# Designing an antibody Fv against TatB

This site on the bacterial preprotein translocase subunit TatB posed a problem of mixed chemistry. A helical stretch carried acidic and basic side chains among hydrophobic ones, beside a loop and a strand offering backbone hydrogen bonds. A binder had to cover the nonpolar surface while accommodating both kinds of charge.

Target sequence: MVTIDARGLSCPIPVLKTKQAVKNKEKDLEIISDNNASMENILKYLRAEGYNFAVTEVEDDYIIKAKG

Starting Fv: VH: QVQLVQSGSELKKPGASVKVSCKASEYTFTSYGINWVKQAPGQGFEWMGWINRRTGKPTYAQGFTGRFVFSLDTSVSTAYLQISSLKAEDTATYYCANEDFFGLDYWGQGTTVTVSS VL: DVVMTQTPPSLPVNPGEPASISCRSSQSNSKNIRYIFIHWYLQKPGQSPQLLIYKESNRDSGVPDRFSGSGSGTDFTLKISWVEAEDVGVYFCSQTYGLYDTFGGGTKLEIK

Here is the predicted structure of the unmutated complex.
Amino acid sequence: MVTIDARGLSCPIPVLKTKQAVKNKEKDLEIISDNNASMENILKYLRAEGYNFAVTEVEDDYIIKAKG
Amino acid sequence: QVQLVQSGSELKKPGASVKVSCKASEYTFTSYGINWVKQAPGQGFEWMGWINRRTGKPTYAQGFTGRFVFSLDTSVSTAYLQISSLKAEDTATYYCANEDFFGLDYWGQGTTVTVSS
Amino acid sequence: DVVMTQTPPSLPVNPGEPASISCRSSQSNSKNIRYIFIHWYLQKPGQSPQLLIYKESNRDSGVPDRFSGSGSGTDFTLKISWVEAEDVGVYFCSQTYGLYDTFGGGTKLEIK
């Protein structure tokens, strides 16, 4: 499993880091986001690439767990 | 503007097969794919699943993992639903619908498949 | 499996009255519900379904502002501030979670 900490990063960096992991053929991803817009853009990308996912909110962060 | 045009309605006998087509009128096949939805007479909708346009990978809802096959022919912007070993309970109108992350925004006109002896 | 429970199954209303339709998700983890997407559809008599509301509260293009969507967690509501004759048909909610969608059972709205 690969963990991507995208907190404090501005658009489009959180999605670009997610794209890189997908291009590297990582099947199990965890992405940590600190805002709704980045989280939704990551989910949009993951769905387009055929990854299933679940999101958990922990305090003010979003934890995205995805499987390809 | 995406428009989905489905093949004509069909009358079939039990045990036969049917293949429903769903053609996009423009080359903009959706970013995500085509969903298939079943509506039996007088009933609500059952989401059957979808086929991802980018990967070609189908996802089937539970209950639709056997006799149902989704496929794509991107050269003609057409998605297909094939149902084998038809049963009476397969009598329904089948819709294809476009998905771009914000719900099923464009729907085909529906294809009625009637299965009777 | 995720189940969408939609109520009521039938909704007779007088013209000009408000109407309200509810959907409840069977998700066991309430935090996951925040990032499911709830959509609402209308199938008018003899027509294909049409999208009314996407992502809980956003009206699709051309949908009158008397339609509104709301809700969070597991409970979601479509409201019609007043019903017109053209609103008759069957209303469906849907839930998108990951790669999967689930429809509610539908609500047939009729004029009394």
């Amino acid at each position: 499993m690969v963990t991507i900490d995208a907190r404090g990063l501005s658009c489009p960096i959180p999605v670009l880091k997610t794209k890189q992991a997908v291009k590297n053929k990582e099947k199990d991803l965890e992405i940590i986001s600190d805002n709704n817009a980045s989280m939704e853009n990551i989910l949009k990308y993951l769905r387009a690439e055929g990854y299933n996912f679940a999101v958990t909110e922990v305090e003010d962060d979003y934890i995205i767990k995805a499987k390809g | 503007q995406v428009q989905l045009v489905q093949s004509g309605s069909e009358l079939k006998k039990p045990g036969a097969s049917v293949k429903v087509s769903c053609k996009a009128s423009e080359y903009t096949f959706t970013s995500y794919g085509i969903n298939w939805v079943k509506q039996a007479p007088g009933q609500g909708f059952e989401w059957m699943g979808w086929i991802n346009r980018r990967t070609g990978k189908p996802t089937y809802a539970q209950g639709f993992t056997g006799r149902f096959v989704f496929s794509l022919d991107t050269s003609v912007s057409t998605a297909y639903l094939q149902i084998s070993s038809l049963k009476a309970e397969d009598t329904a109108t089948y819709y294809c619908a476009n998905e771009d992350f914000f719900g099923l925004d464009y729907w085909g006109q529906g294809t009625t498949v009637t299965v009777s002896s | 499996d995720v189940v969408m429970t939609q109520t009521p199954p039938s909704l007779p209303v007088n013209p000009g009255e408000p109407a309200s339709i509810s959907c409840r998700s069977s998700q066991s983890n309430s935090k996951n519900i925040r990032y499911i997407f709830i959509h609402w559809y209308l199938q008018k008599p003899g027509q294909s379904p049409q999208l009314l509301i996407y992502k809980e509260s956003n009206r699709d293009s051309g949908v009158p502002d008397r339609f509104s969507g709301s809700g969070s967690g597991t409970d979601f509501t479509l409201k019609i501030s007043w019903v017109e004759a053209e609103d008759v048909g069957v209303y469906f909610c849907s839930q998108t979670y990951g790669l999967y969608d689930t429809f509610g059972g539908g609500t047939k709205l009729e004029i009394k």

All structures and binding changes here were predicted by computer, and none was measured. The prefixes H: and L: mark the heavy and light chains, each numbered sequentially, and unprefixed residues belong to the target. Each variant was built on and compared with the incumbent, the best design up to that point.

## 1. H:Glu99 and L:Tyr97

Mutating H:glutamate 99 to aspartate and L:tyrosine 97 to leucine left predicted affinity essentially unchanged. The shorter acid in CDR-H3 stopped packing against Arg47 but kept the salt bridge, which may have mattered more. L:Tyr97 had only grazed Asn52 and Phe53, so leucine had little to lose. The starting design remained the incumbent.

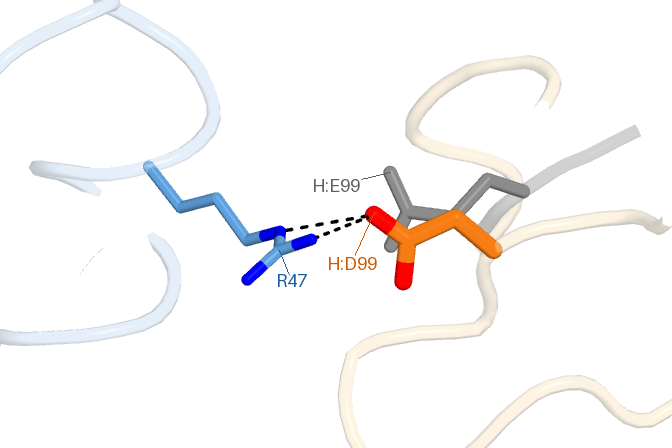
H:glutamate 99 to aspartate beside Arg47, with the old side chain gray, the new one orange and the target blue. In every panel, a dashed line is a polar contact in that particular model; some don't hold up in repeat predictions, and the text doesn't count them.

## 2. H:Asn52 and L:Tyr97

With H:asparagine 52 to methionine and L:tyrosine 97 to phenylalanine, predicted affinity fell. In CDR-H2, H:Asn52 had hydrogen-bonded to the backbone of Arg47 and Ala48, a role methionine suits poorly. The variant gave no reliable pose, however, so the cause stayed uncertain.

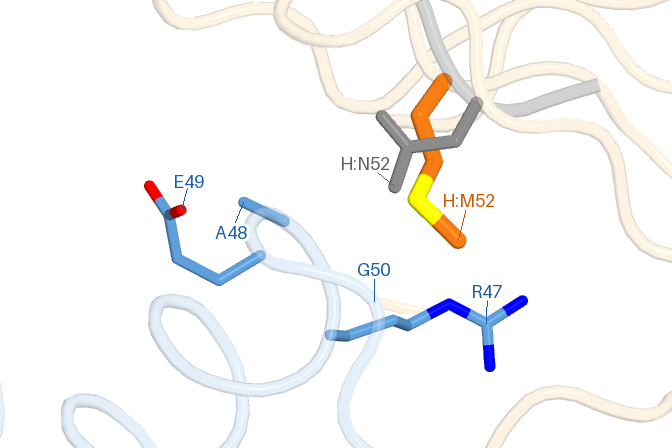
H:asparagine 52 to methionine, with Arg47, Ala48, Glu49 and Gly50.

## 3. L:Phe37

Changing L:phenylalanine 37 to leucine was predicted to be roughly neutral. This CDR-L1 position lost its packing against Glu40. Nearby, L:Tyr35 left Tyr62 but packed and hydrogen-bonded with Glu40, while L:Arg34 gained a backbone hydrogen bond with Val55, perhaps compensating. The mutation was not kept.

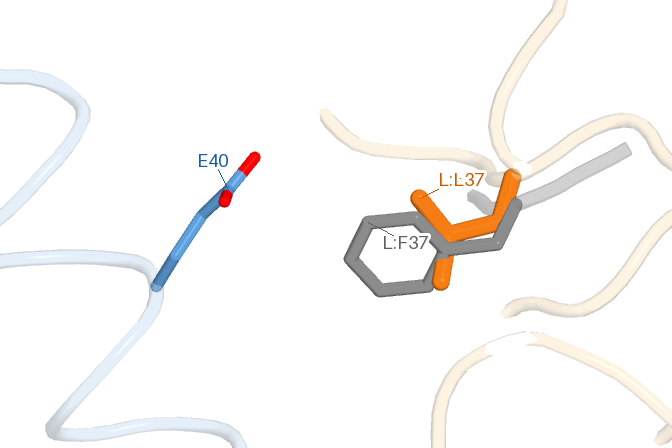
L:phenylalanine 37 to leucine, with Glu40.

## 4. L:Asn32 and L:Gly98

Together, L:asparagine 32 to tyrosine and L:glycine 98 to glutamate were predicted to destabilize the complex severely. L:Asn32 had only brushed Thr56, whereas the backbone of L:Gly98 in CDR-L3 had hydrogen-bonded to Arg47. A long, charged side chain might have crowded that spot, but without a dependable pose neither mutation could be singled out.

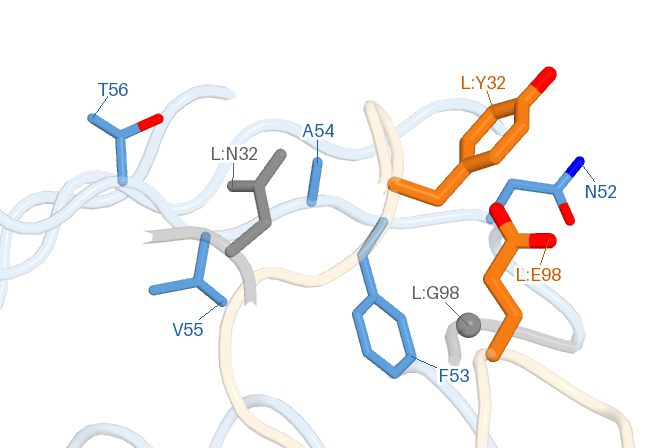
L:glycine 98 to glutamate and L:asparagine 32 to tyrosine, with the strand from Asn52 to Thr56.

## 5. H:Thr55 and L:Leu99

Pairing H:threonine 55 to serine with L:leucine 99 to valine lowered predicted affinity. H:Thr55 had been marginal to Ala48 and Glu49, while L:Leu99 had packed against Arg47, Gly50, Tyr51 and Asn52. The shorter valine may have covered that surface less well, though the modelled pose was too uncertain to tell.

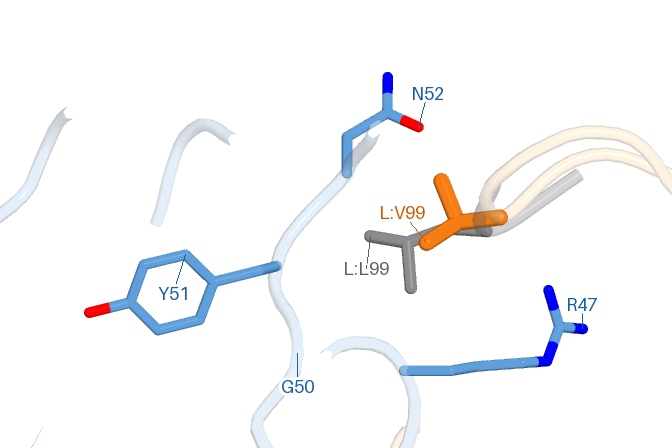
L:leucine 99 to valine, with Arg47, Gly50, Tyr51 and Asn52.

## 6. H:Tyr32 and H:Gly33

The CDR-H1 mutations H:tyrosine 32 to lysine and H:glycine 33 to leucine were predicted to stabilize the complex. Lysine gave up the tyrosine's packing on Lys44 and Ala48, but leucine supplied a nonpolar partner for Ala48 where glycine had made no lasting contact.

Elsewhere, H:Phe102 replaced H:Phe101 against Leu43 and Arg47. The backbone of L:Leu99 gained a hydrogen bond to Arg47, and H:Asn52 lost its own. The benefit may have come from this wider repacking, and both mutations entered the new incumbent.

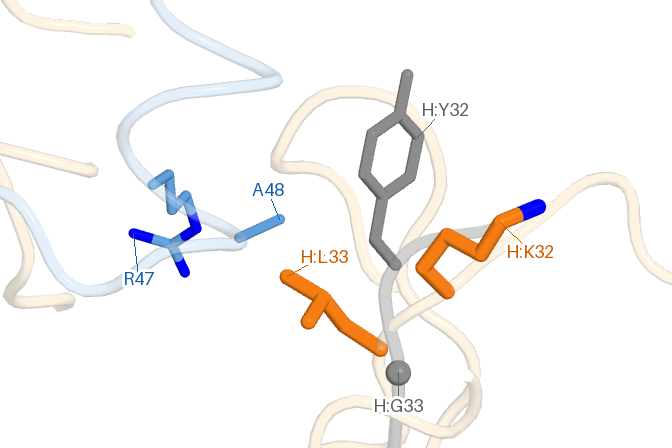
H:tyrosine 32 to lysine and H:glycine 33 to leucine near Arg47 and Ala48, with the old binder overlaid on the new pose.

## 7. H:Phe101

Predicted affinity rose with H:phenylalanine 101 to aspartate, which was carried forward. The ring had been resting against Glu40 and Lys44, and the aspartate sat near the like charge of Glu40. These contacts did not explain the gain. An acid might have suited the neighbouring Lys44, but no salt bridge appeared in this model.

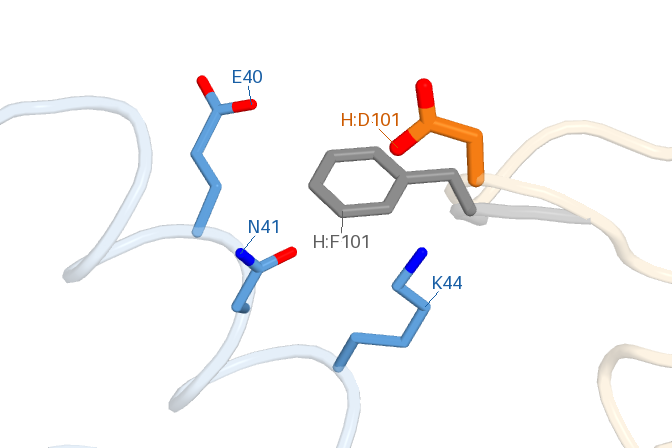
H:phenylalanine 101 to aspartate, with Glu40, Asn41 and Lys44.

## 8. L:Gly98 and L:Leu99

Combining L:glycine 98 to alanine with L:leucine 99 to isoleucine barely moved predicted affinity. Alanine kept the backbone hydrogen bond to Arg47 and added packing on Phe53. Isoleucine still touched Arg47 and Gly50, but lost the leucine's packing on Tyr51 and Asn52 and both of its backbone hydrogen bonds. Gain and loss may have cancelled, and the incumbent stood.

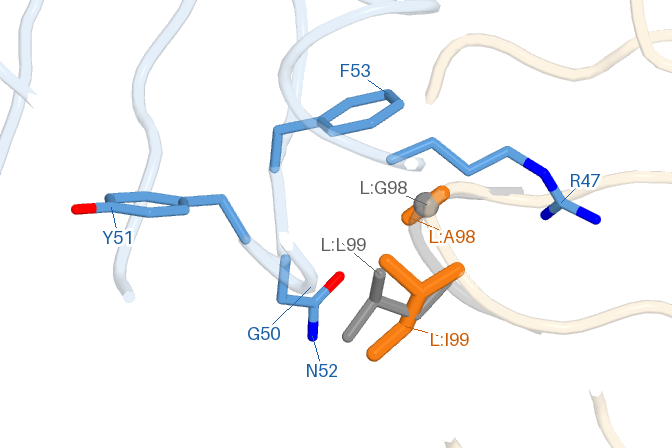
L:leucine 99 to isoleucine and L:glycine 98 to alanine, with Arg47 and Gly50 to Phe53.

## 9. H:Gly103 and L:Gly98

The variant with H:glycine 103 to tyrosine and L:glycine 98 to serine was predicted to stabilize the complex and became the incumbent. Serine retained the backbone bond to Arg47, packed on Phe53, and hydrogen-bonded to Asn52 and the Phe53 backbone. Its small hydroxyl side chain seemed well matched to this strand.

H:Tyr103, like the glycine, made no persistent target contact, though an indirect contribution remained possible. The gain came despite the loss of H:Glu99 packing on Arg47, L:Phe37 packing on Leu43, and the L:Leu99 backbone bond to Asn52.

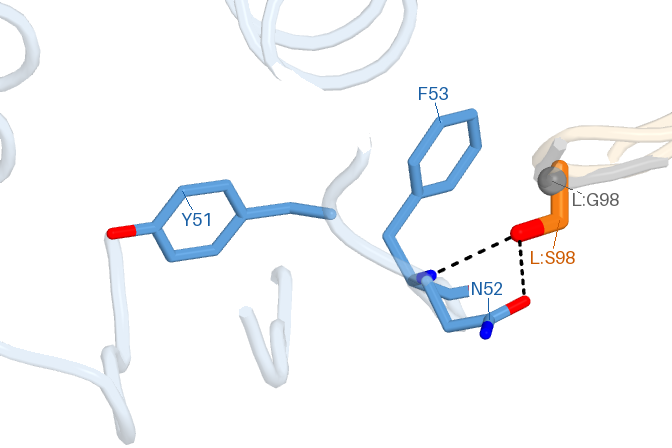
L:glycine 98 to serine, with Tyr51, Asn52 and Phe53.

## 10. L:Tyr35 and L:Ser98

Mutating L:tyrosine 35 to threonine and L:serine 98 to isoleucine sent predicted affinity sharply down. The tyrosine had hydrogen-bonded to Asn36 and Glu40 while packing on Met39, Glu40, Leu43 and Val55. Threonine reached only Val55. Isoleucine packed on Asn52 and Phe53 but lacked the serine's hydrogen bonds to them, and L:Leu99 slipped off Arg47. Either mutation could have been costly.

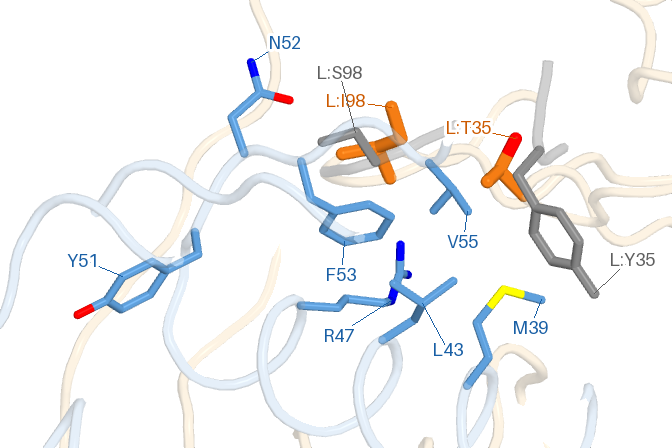
L:tyrosine 35 to threonine and L:serine 98 to isoleucine, with target residues including Met39, Leu43, Asn52, Phe53 and Val55.

## 11. L:Lys55

On its own, L:lysine 55 to alanine was predicted to destabilize the complex strongly. It removed the CDR-L2 salt bridge to Glu40, and a new bridge between H:Asp101 and Lys44 did not make up for it. Glu40 apparently needed a positive partner, perhaps especially with H:Asp101 close by.

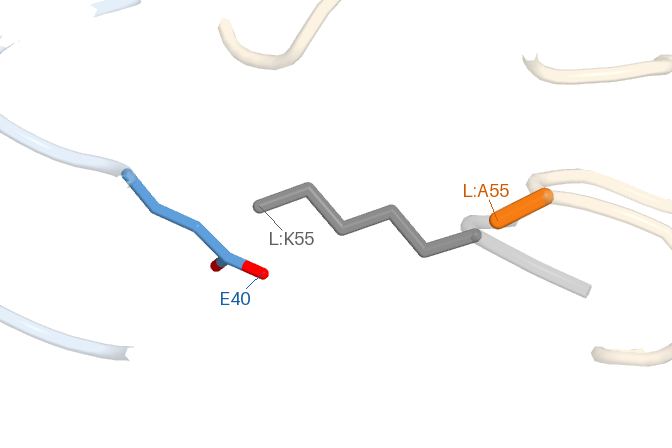
L:lysine 55 to alanine, with Glu40.

## 12. H:Asp101

Predicted affinity fell with H:aspartate 101 to tyrosine. Both residues packed on Lys44, and tyrosine even added a hydrogen bond to Asn41, so the contacts offered no explanation. Aspartate had now outperformed both phenylalanine and tyrosine, suggesting that small size or negative charge suited this position.

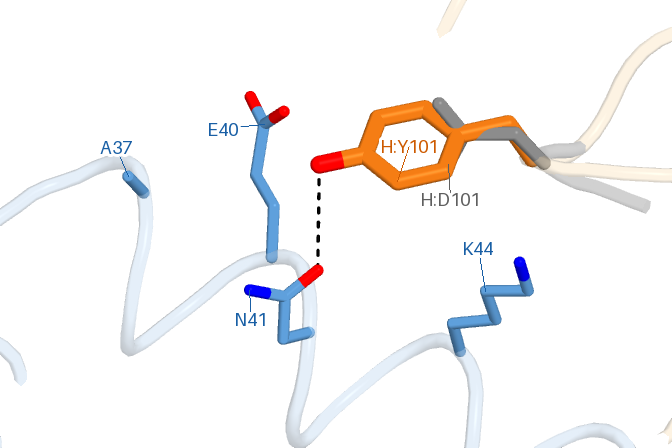
H:aspartate 101 to tyrosine, with Ala37, Glu40, Asn41 and Lys44.

## 13. H:Asn52

Changing H:asparagine 52 to aspartate was predicted to destabilize the complex. The amide had hydrogen-bonded to the Ala48 backbone. Aspartate, similar in shape, could not act as a donor and brought negative charge near Glu49, both plausible penalties. L:Leu99 also lost its packing on Arg47. New contacts from H:Lys57 to the Glu49 backbone, H:Asp101 to Lys44 and L:Tyr100 to Asn52 did not compensate.

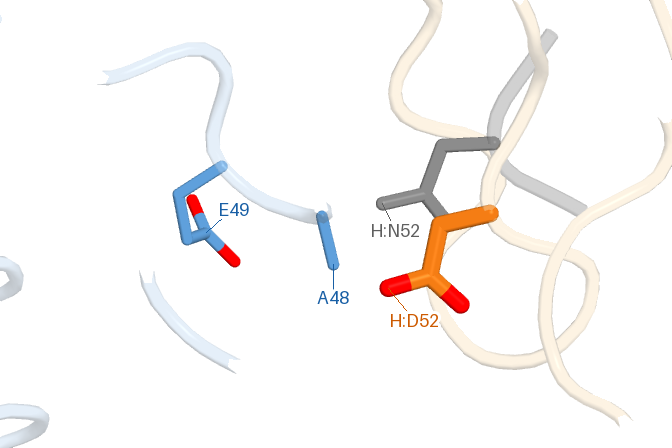
H:asparagine 52 to aspartate, with Ala48 and Glu49.

## 14. L:Arg34

With L:arginine 34 to threonine, predicted affinity held about level. The arginine had no consistent target contact in the incumbent, and threonine merely skimmed Val55. H:Phe102 gained packing on Phe53 without evident benefit, and the mutation was not adopted.

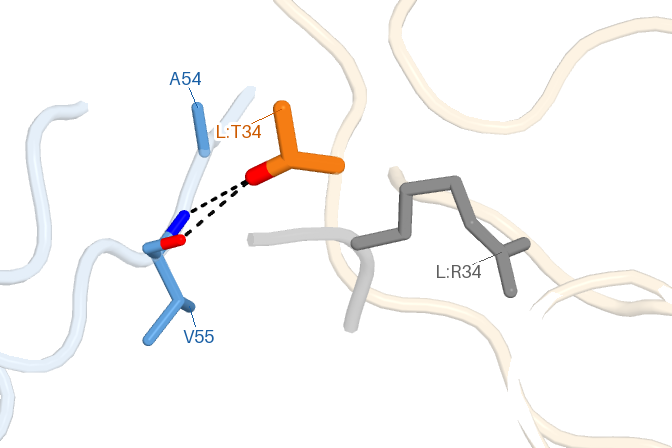
L:arginine 34 to threonine, with Ala54 and Val55.

## 15. H:Glu99 and L:Tyr97

A steep fall in predicted affinity followed H:glutamate 99 to glutamine with L:tyrosine 97 to isoleucine. Glutamine reduced the Arg47 salt bridge to a hydrogen bond, while isoleucine lost only faint contacts with Phe53 and Ala54. Since aspartate and leucine had been tolerated at these positions in variant 1, the missing charge was the likelier cause, though it was not tested alone.

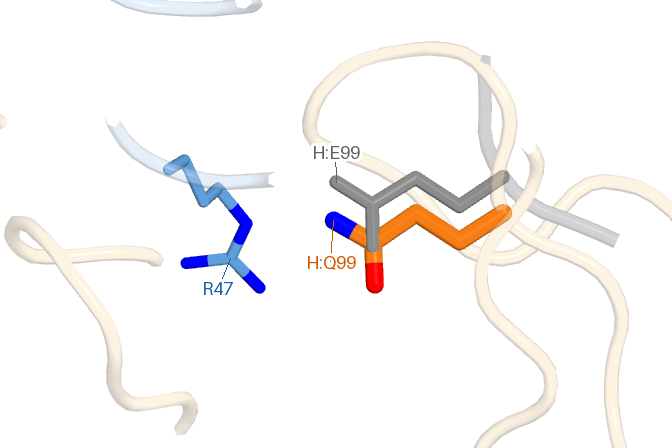
H:glutamate 99 to glutamine, with Arg47.

## 16. L:Ser30

Mutating L:serine 30 to leucine made no appreciable difference to predicted affinity. Neither residue engaged the target steadily from this part of CDR-L1, so the added hydrophobic surface presumably had nothing to cover. The incumbent was retained.

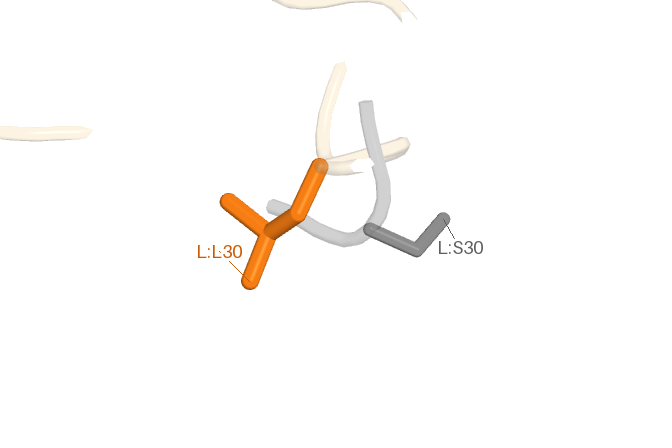
L:serine 30 to leucine, with no target residue near enough to be drawn.

## The resulting design

Variant 9 was the best design overall, carrying H:Lys32, H:Leu33, H:Asp101, H:Tyr103 and L:Ser98. Its predicted affinity was far above that of the starting Fv, although confidence in the modelled interface was only moderate.

Final Fv: VH: QVQLVQSGSELKKPGASVKVSCKASEYTFTSKLINWVKQAPGQGFEWMGWINRRTGKPTYAQGFTGRFVFSLDTSVSTAYLQISSLKAEDTATYYCANEDDFYLDYWGQGTTVTVSS VL: DVVMTQTPPSLPVNPGEPASISCRSSQSNSKNIRYIFIHWYLQKPGQSPQLLIYKESNRDSGVPDRFSGSGSGTDFTLKISWVEAEDVGVYFCSQTYSLYDTFGGGTKLEIK

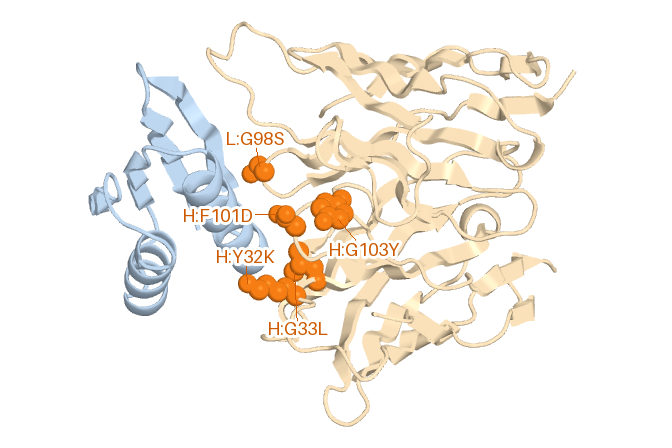
The whole final complex, with the target pale blue, the binder pale orange and side chains that differ from the start as orange spheres.

## What this target wanted from a binder

The predictions favored opposite charges for the helix's charged residues. Lysine at L:55 facing Glu40 had the clearest support, followed by an acid at H:99 facing Arg47. In the final model, L:Asp101 also paired with Arg47 and H:Arg54 with Glu49, though neither was mutated.

Packing came from H:Leu33 and H:Trp50 over Ala48, H:Phe102 along Leu43, Lys44 and Arg47, and L:Leu99 over the Gly50 loop. L:Tyr35 combined broad packing with hydrogen bonds. Small polar residues were favored at three positions: a neutral amide at H:52, aspartate at H:101 and, on evidence from paired mutations, serine at L:98.

The predictions argued against neutralizing L:55 or H:99, placing an acid at H:52, or putting an aromatic ring at H:101. More tentatively, they disfavored shortening L:Tyr35 or L:Leu99 and adding bulk at L:98. The mutations tried at L:30, L:34 and L:37 offered no predicted gain.